Reshaping a nanobody against L-dopachrome isomerase

The very first residue of L-dopachrome isomerase from Marasmiineae, a methionine, lies in the site this nanobody addresses, among loops and short stretches of helix. All structures and binding outcomes here are predictions, and none were measured.

The target: MPIIELTTNVKAPDAKAFTTALSQKSAEILGMTKYVTVTYKYDESMIFGGTYDPAFTMNVLTVLGIPTEKNAGFSQGFFEFFEKELGVPNDRGYIVFNDPGADRLGYKGTTFNIILASMPSRD

The starting nanobody: EVQLVESGGGLVQPGGSLRLSCVGSGRINYIVFMGWYRQAPGQEPEFLARIRWNGSTTYADSVKGRFTISRDLAKSTVYLQMDYLKPEDTAVYYCNARIFDLEPEAWGQGTQVTVSS

This is the structural model for those sequences.
């Protein structure tokens, strides 16, 4: 269920290979083996800190209340990946960790809180 | 893989209090719910309390008003505060958790609670 939206002024030579790698890396960083959706947007006109040097912004959407204390470790993992894969220095990007709540995520024609409430338990 | 470890059990006199802890480790970032069960010798396991991802709680009638479930998400820990303990509360207490991306529910090893004078 994590949704990753990346915008960058760095053009990936093979966009699908890049989003595959980012999806796998995101699952490792966030501790999830499936349900990681990635979009990649190339925007050559992105300006960051007054220049067009390599940069990015990213939104990381989750809905299950991951403690915010974990965000520093997530940030380190993503910045290391983008430096390695896109050549972006670790001071030229921002990551927003966003949790709108499961009642604000639509899936299967309903909301994620309804889907979670229907998951079986031993009662 | 997920591991749950209970602690805080022990011997307590009737009318006393105990606080149980359950610490989760491993792939625990996507907890749907955590809860507590107990089992006395020769008895079926009994549901006690559950706390869900959104903080909502459910209690068995047998412990409502005496037991309180709570959590510390930063420590990956769920608690069971048990007040006004009675000899019939004597049991092994188990923590469980449902993780969104994992089947089946994870279970701890249990902690013994004994209420006796």
């Amino acid at each position: 269920m994590p949704i990753i939206e990346l915008t960058t002024n760095v053009k990936a030579p093979d966009a699908k290979a890049f989003t595959t790698a980012l999806s796998q890396k995101s699952a490792e960083i966030l501790g999830m083996t499936k349900y990681v959706t990635v979009t990649y947007k190339y925007d050559e006109s992105m300006i960051f800190g007054g220049t067009y040097d390599p940069a990015f912004t990213m939104n990381v959407l989750t809905v299950l209340g991951i403690p915010t204390e974990k965000n520093a470790g997530f940030s380190q993992g993503f910045f290391e990946f983008f430096e390695k894969e896109l050549g972006v220095p670790n001071d030229r990007g921002y990551i927003v960790f966003n949790d709108p709540g499961a009642d604000r995520l639509g899936y299967k024609g309903t909301t994620f809180n309804i889907i979670l409430a229907s998951m079986p338990s031993r009662d | 893989e997920v591991q749950l470890v209970e602690s805080g059990g022990g011997l307590v006199q009737p009318g006393g209090s105990l606080r149980l802890s359950c610490v989760g480790s491993g792939r625990i970032n996507y907890i749907v719910f955590m809860g507590w069960y107990r089992q006395a010798p020769g008895q079926e396991p009994e549901f006690l309390a559950r706390i869900r991802w959104n903080g909502s709680t459910t209690y068995a009638d047998s412990v409502k008003g005496r037991f309180t479930i709570s959590r510390d998400l930063a420590k990956s820990t769920v608690y069971l505060q048990m007040d006004y303990l009675k000899p019939e509360d004597t049991a092994v207490y188990y923590c469980n958790a449902r993780i969104f991306d994992l089947e089946p529910e994870a279970w701890g090893q249990g902690t013994q609670v004994t209420v006796s004078s």

Numbering is sequential along each chain, not by an antibody scheme. Every swap is in the nanobody, and each trial is compared with the working design, the best so far.

What is the net effect of isoleucine in place of Tyr30 and glutamine in place of Asp101? Result: a predicted loss in binding. Tyr30, in CDR1, rests against target Met1, Pro2, Met32, Leu64 and Ile66, while Asp101, in CDR3, hydrogen-bonds to target Thr33. The variant cannot be placed reliably, and neither swap can be singled out.

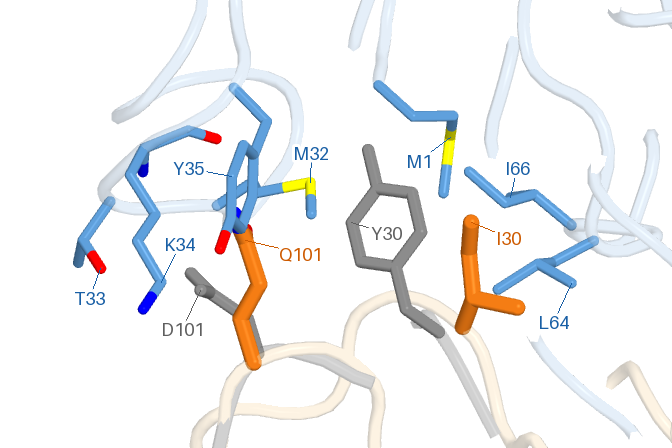
Isoleucine for Tyr30 and glutamine for Asp101, overlaid on the earlier pose near target Met32 and Thr33, with old side chains gray, new ones orange and target residues blue. Only one of the repeated predictions is pictured each time, with dashes for its possible hydrogen bonds; the text counts only contacts that most of the models share.

What is the verdict on threonine in place of Asn29 and serine in place of Asp101? Result: strongly detrimental, by prediction. Asn29, in CDR1, hydrogen-bonds to target Lys70 and the backbone of Leu30. Both new side chains have shorter reach, but no dependable pose shows what they do.

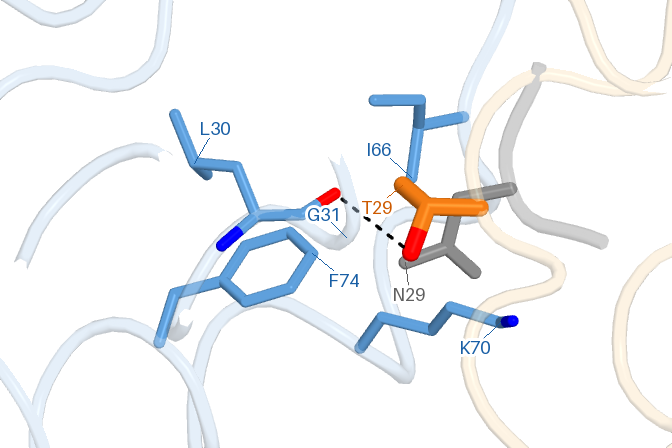
Threonine for Asn29, near target Leu30, Ile66 and Lys70.

Is binding better with only threonine in place of Asn29? Result: no, it is predicted to be about unchanged. Threonine loses the hydrogen bonds but still touches target Ile66. That points to Ser101, alone or in combination, as the previous trial's problem. Asn29 stays.

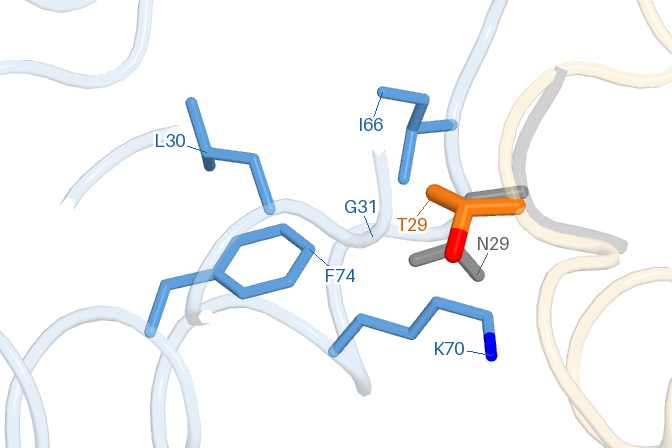
Threonine for Asn29, beside target Ile66 and Lys70.

Does the claim hold that glycine in place of Tyr30 and phenylalanine in place of Glu105 make a better binder? Result: yes, computed binding improves. Glycine gives up the tyrosine's broad contact, while nanobody Arg27 gains target Glu28, Gly31 and Met32, perhaps because CDR1 can settle closer. In CDR3, Phe105 lies against target Ser121 and Arg122, which glutamate only grazed. Either swap could be responsible, and both enter the working design.

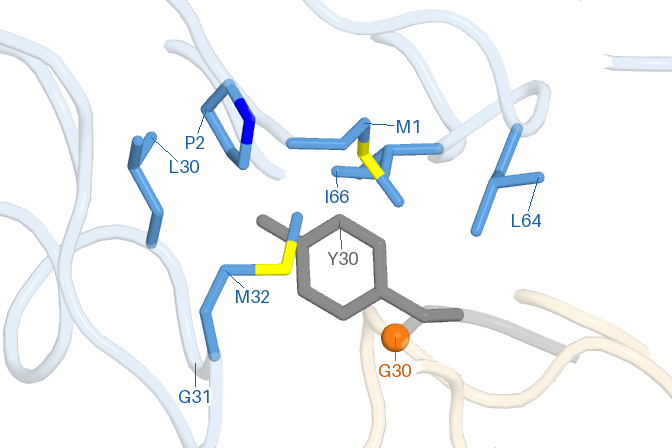
Glycine for Tyr30, facing target Met1, Met32, Leu64 and Ile66.

Is binding increased, decreased or unchanged by lysine in place of Thr58 and proline in place of Glu103? Result: about unchanged in the prediction. Neither position, in CDR2 and CDR3 respectively, holds a lasting target contact before or after. Neither swap is kept.

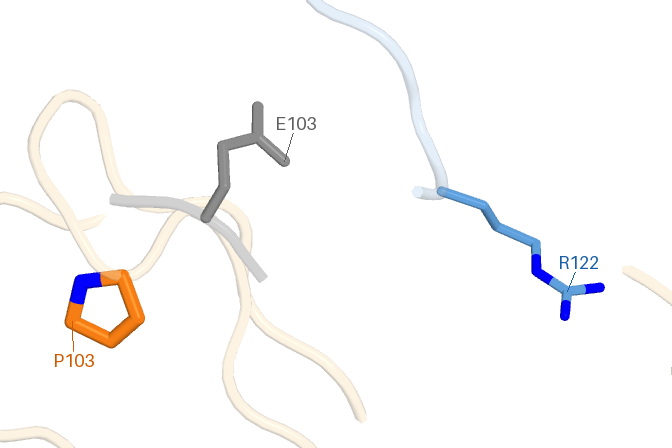
Proline for Glu103, with target Arg122.

What is the net effect of glutamine in place of Asn29 and leucine in place of Phe33? Result: a modelled loss. The longer glutamine stays against the target but loses the hydrogen bonds to Leu30 and Lys70. Leucine, in CDR1, still meets target Ser121. Since threonine lost those bonds harmlessly, glutamine's bulk or the missing ring may matter more.

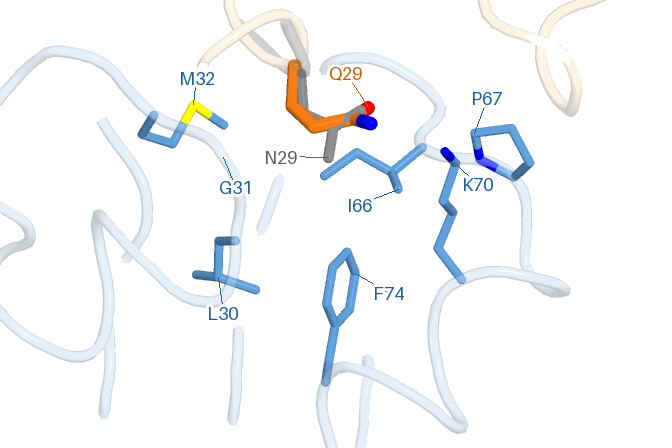
Glutamine for Asn29, among target Leu30, Gly31, Ile66 and Lys70.

What is the verdict on glutamine in place of Ile31? Result: predicted to be strongly detrimental, with no trustworthy pose. Ile31 only brushes target Leu64, so contacts hardly explain this. A branched hydrophobic side chain may be needed to shape CDR1.

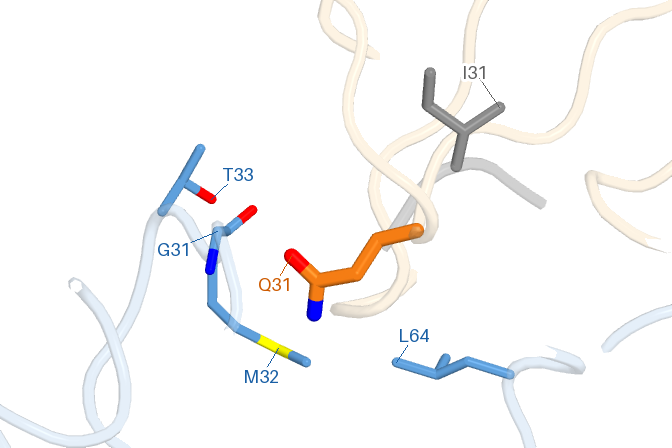
Glutamine for Ile31, near target Met32 and Leu64.

Is binding better with phenylalanine in place of Gly30, valine in place of Ile31 and tyrosine in place of Phe100? Result: no, expected binding is about the same. Phe30 covers the hydrophobic patch around target Met1, Leu64 and Ile66. Val31 still skims Leu64, and Tyr100, in CDR3, adds Met1 to its contacts with target Phe112, Leu116 and Met119. However, CDR1 loses its backbone hydrogen bonds to target Gly31, possibly cancelling the gains. The working design stands.

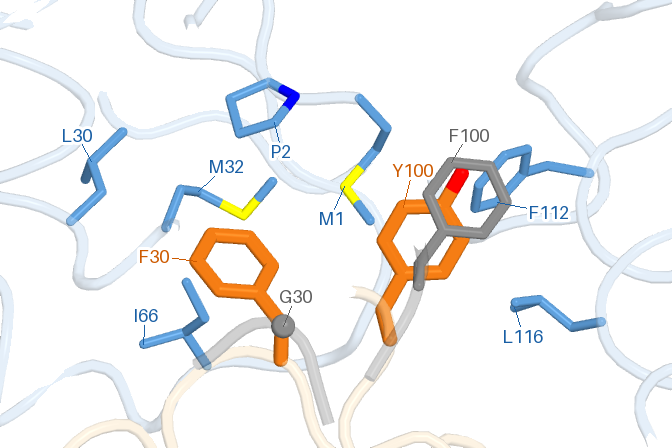
Tyrosine for Phe100 and phenylalanine for Gly30, around target Met1, Met32, Phe112 and Leu116.

Does the claim hold that threonine in place of Ile28, threonine in place of Ile99 and glutamate in place of Leu102 make a better binder? Result: yes, the prediction improves. Contacts do not explain why. Thr28, in CDR1, loses a backbone hydrogen bond to target Gly31. In CDR3, Thr99 lets go of target Thr33, and position 102 has no steady partner either way. Shedding exposed hydrophobic side chains may help. All three are carried forward.

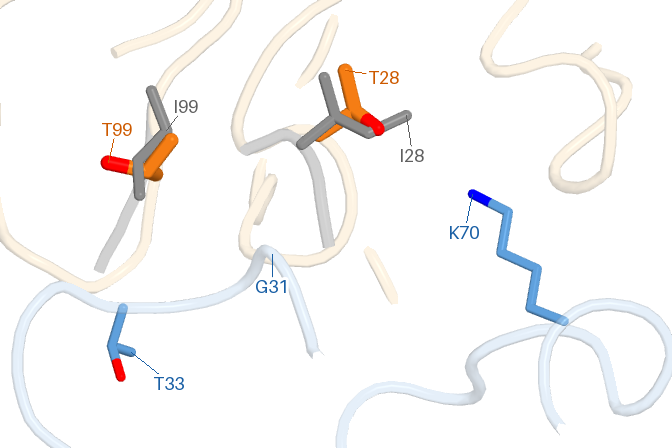
Threonines for Ile28 and Ile99, near target Gly31, Thr33 and Lys70.

Is binding increased, decreased or unchanged by arginine in place of Asn29 and aspartate in place of Gly30? Result: sharply decreased, by computation. No reliable pose emerges. Arginine could bring positive charge near target Lys70, Asn29's partner, and aspartate could bury a charge against Met32 and Leu64.

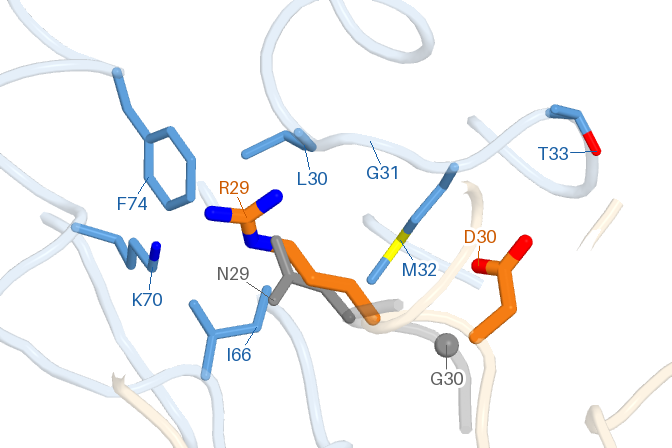
Arginine for Asn29 and aspartate for Gly30, near target Met32, Ile66 and Lys70.

What is the net effect of asparagine in place of Gly30, glycine in place of Phe33 and isoleucine in place of Phe105? Result: a large predicted loss. Asn30 meets target Met32 and hydrogen-bonds to Thr33, but Gly33 and Ile105 have no steady contacts. Target Ser121 loses both rings, and Arg122 loses one.

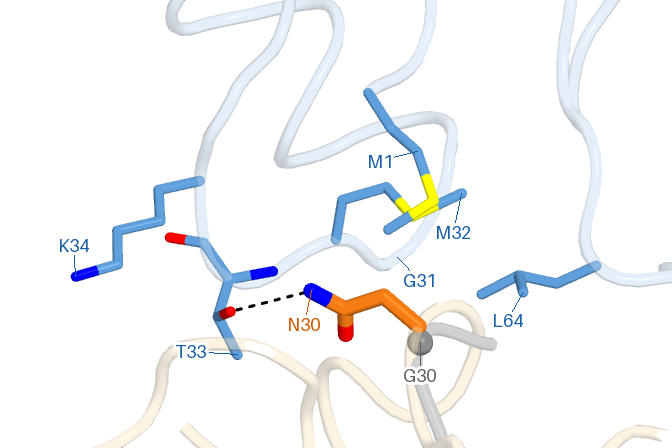
Asparagine for Gly30, beside target Met32 and Thr33.

What is the verdict on phenylalanine in place of Gly30, valine in place of Phe33 and glutamate in place of Asp101? Result: detrimental in the model. Phe30 fills the hydrophobic patch and Glu101 gains hydrogen bonds to target Thr33 and Lys34. Yet valine scarcely reaches target Ser121, and Asn29 loses its backbone bond to target Gly31. Those losses may outweigh the additions.

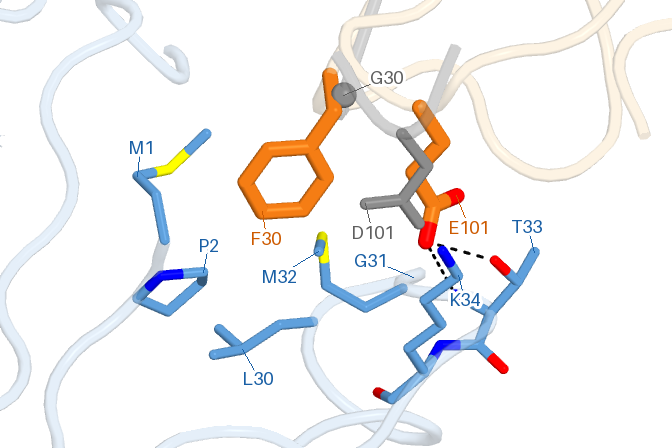
Phenylalanine for Gly30 and glutamate for Asp101, with target Met1, Met32, Thr33 and Lys34.

Is binding better with only asparagine in place of Gly30? Result: no, it is predicted to be worse, despite a hydrogen bond to target Thr33 and closer contact with Met32. Glycine's backbone freedom may be worth more. The earlier variant that also removed Phe33 and Phe105 fell further, suggesting that at least one of those rings matters.

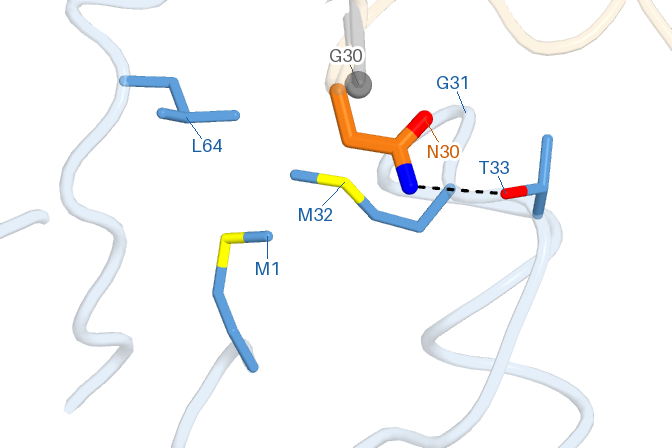
Asparagine for Gly30, near target Gly31, Met32 and Thr33.

Does the claim hold that isoleucine in place of Thr28, asparagine in place of Gly30 and glutamate in place of Phe105 make a better binder? Result: no, modelled binding is worse. Ile28, like threonine, just grazes target Gly31 and Lys70, and Glu105 loosens the contact with target Ser121 and Arg122. Asn30, again against target Met32, could account for the drop by itself.

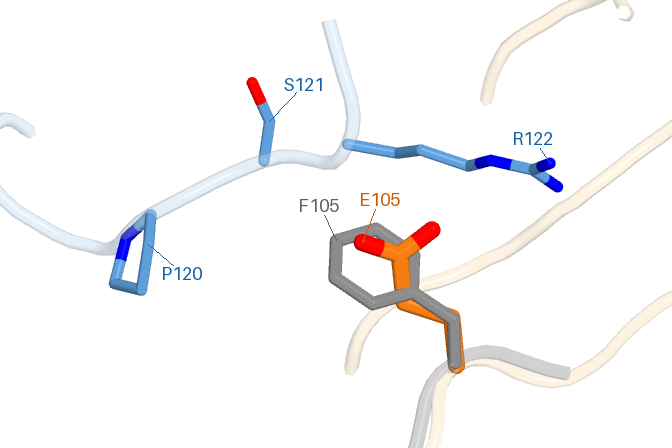
Glutamate for Phe105, beside target Pro120, Ser121 and Arg122.

Is binding increased, decreased or unchanged by tyrosine in place of Gly30? Result: greatly decreased in the prediction. The restored tyrosine touches target Met32 and Leu64 but misses its original partners Met1, Pro2 and Ile66. A new salt bridge from nanobody Glu102 to target Lys34 does not compensate. The ring apparently fits this remodelled nanobody poorly.

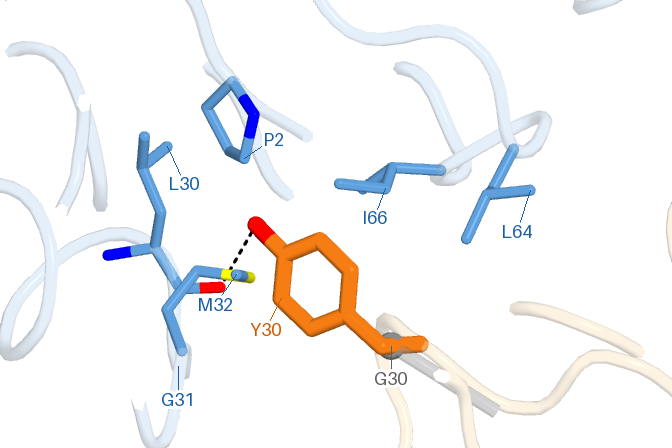
Tyrosine for Gly30, near target Met32, Leu64 and Ile66.

What is the net effect of serine in place of Met34? Result: a predicted gain, and the swap is kept. Neither residue holds a steady target contact, so the effect is probably indirect, perhaps through the seating of CDR1. In the nanobody framework, Trp107 gains contact with target Asp123 while Tyr37 leaves target Arg122.

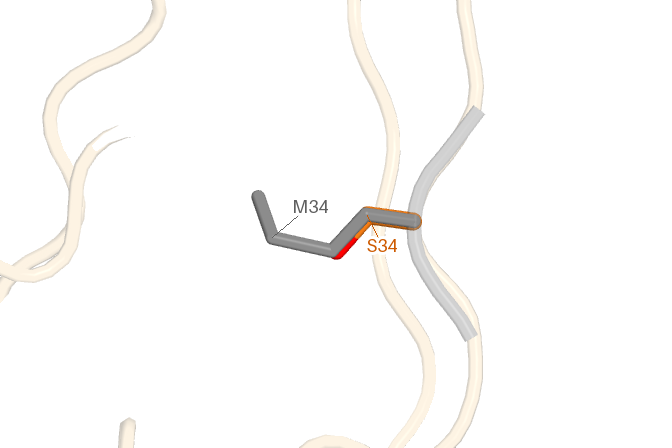
Serine for Met34, with no target residue close enough to draw.

That variant is the overall best, predicted to bind far better than the start through a confidently modelled interface. It carries Thr28, Gly30, Ser34, Thr99, Glu102 and Phe105.

The final nanobody: EVQLVESGGGLVQPGGSLRLSCVGSGRTNGIVFSGWYRQAPGQEPEFLARIRWNGSTTYADSVKGRFTISRDLAKSTVYLQMDYLKPEDTAVYYCNARTFDEEPFAWGQGTQVTVSS

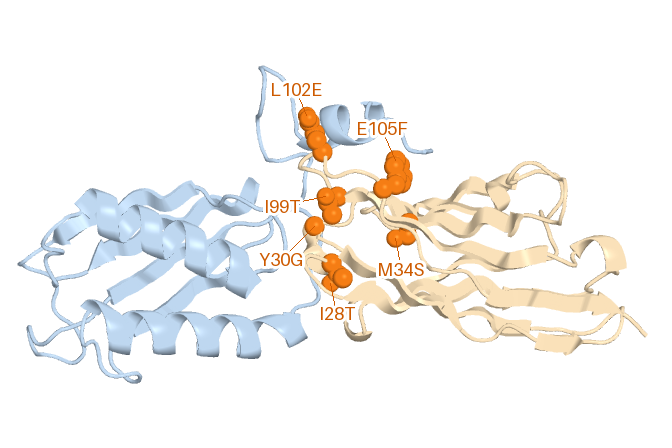
The final complex, with the target pale blue, the nanobody pale orange and side chains that differ from the start as orange spheres.

The predictions favor a CDR1 lying close along the target's Gly31 loop. In the final model, nanobody Thr28 and Asn29 bond to that backbone, and Asn29 also reaches target Lys70, though threonine is tolerated there. Glycine suits position 30, and position 31 appears to need a branched hydrophobic residue.

Nanobody Val32, Trp53 and Phe100 give hydrophobic cover to target Leu116 and its neighbors. Aromatic rings at 33 and 105 suit the target's tail around Ser121, Asp101 bonds to the backbone of target Lys34, and serine beats methionine at nanobody position 34.

The models discourage asparagine or tyrosine at 30 and glutamine at 31. Less certainly, since these came with other swaps, they disfavor long side chains at 29, smaller ones at 33 and serine at 101. Extra contacts alone are no guide to better predicted binding here.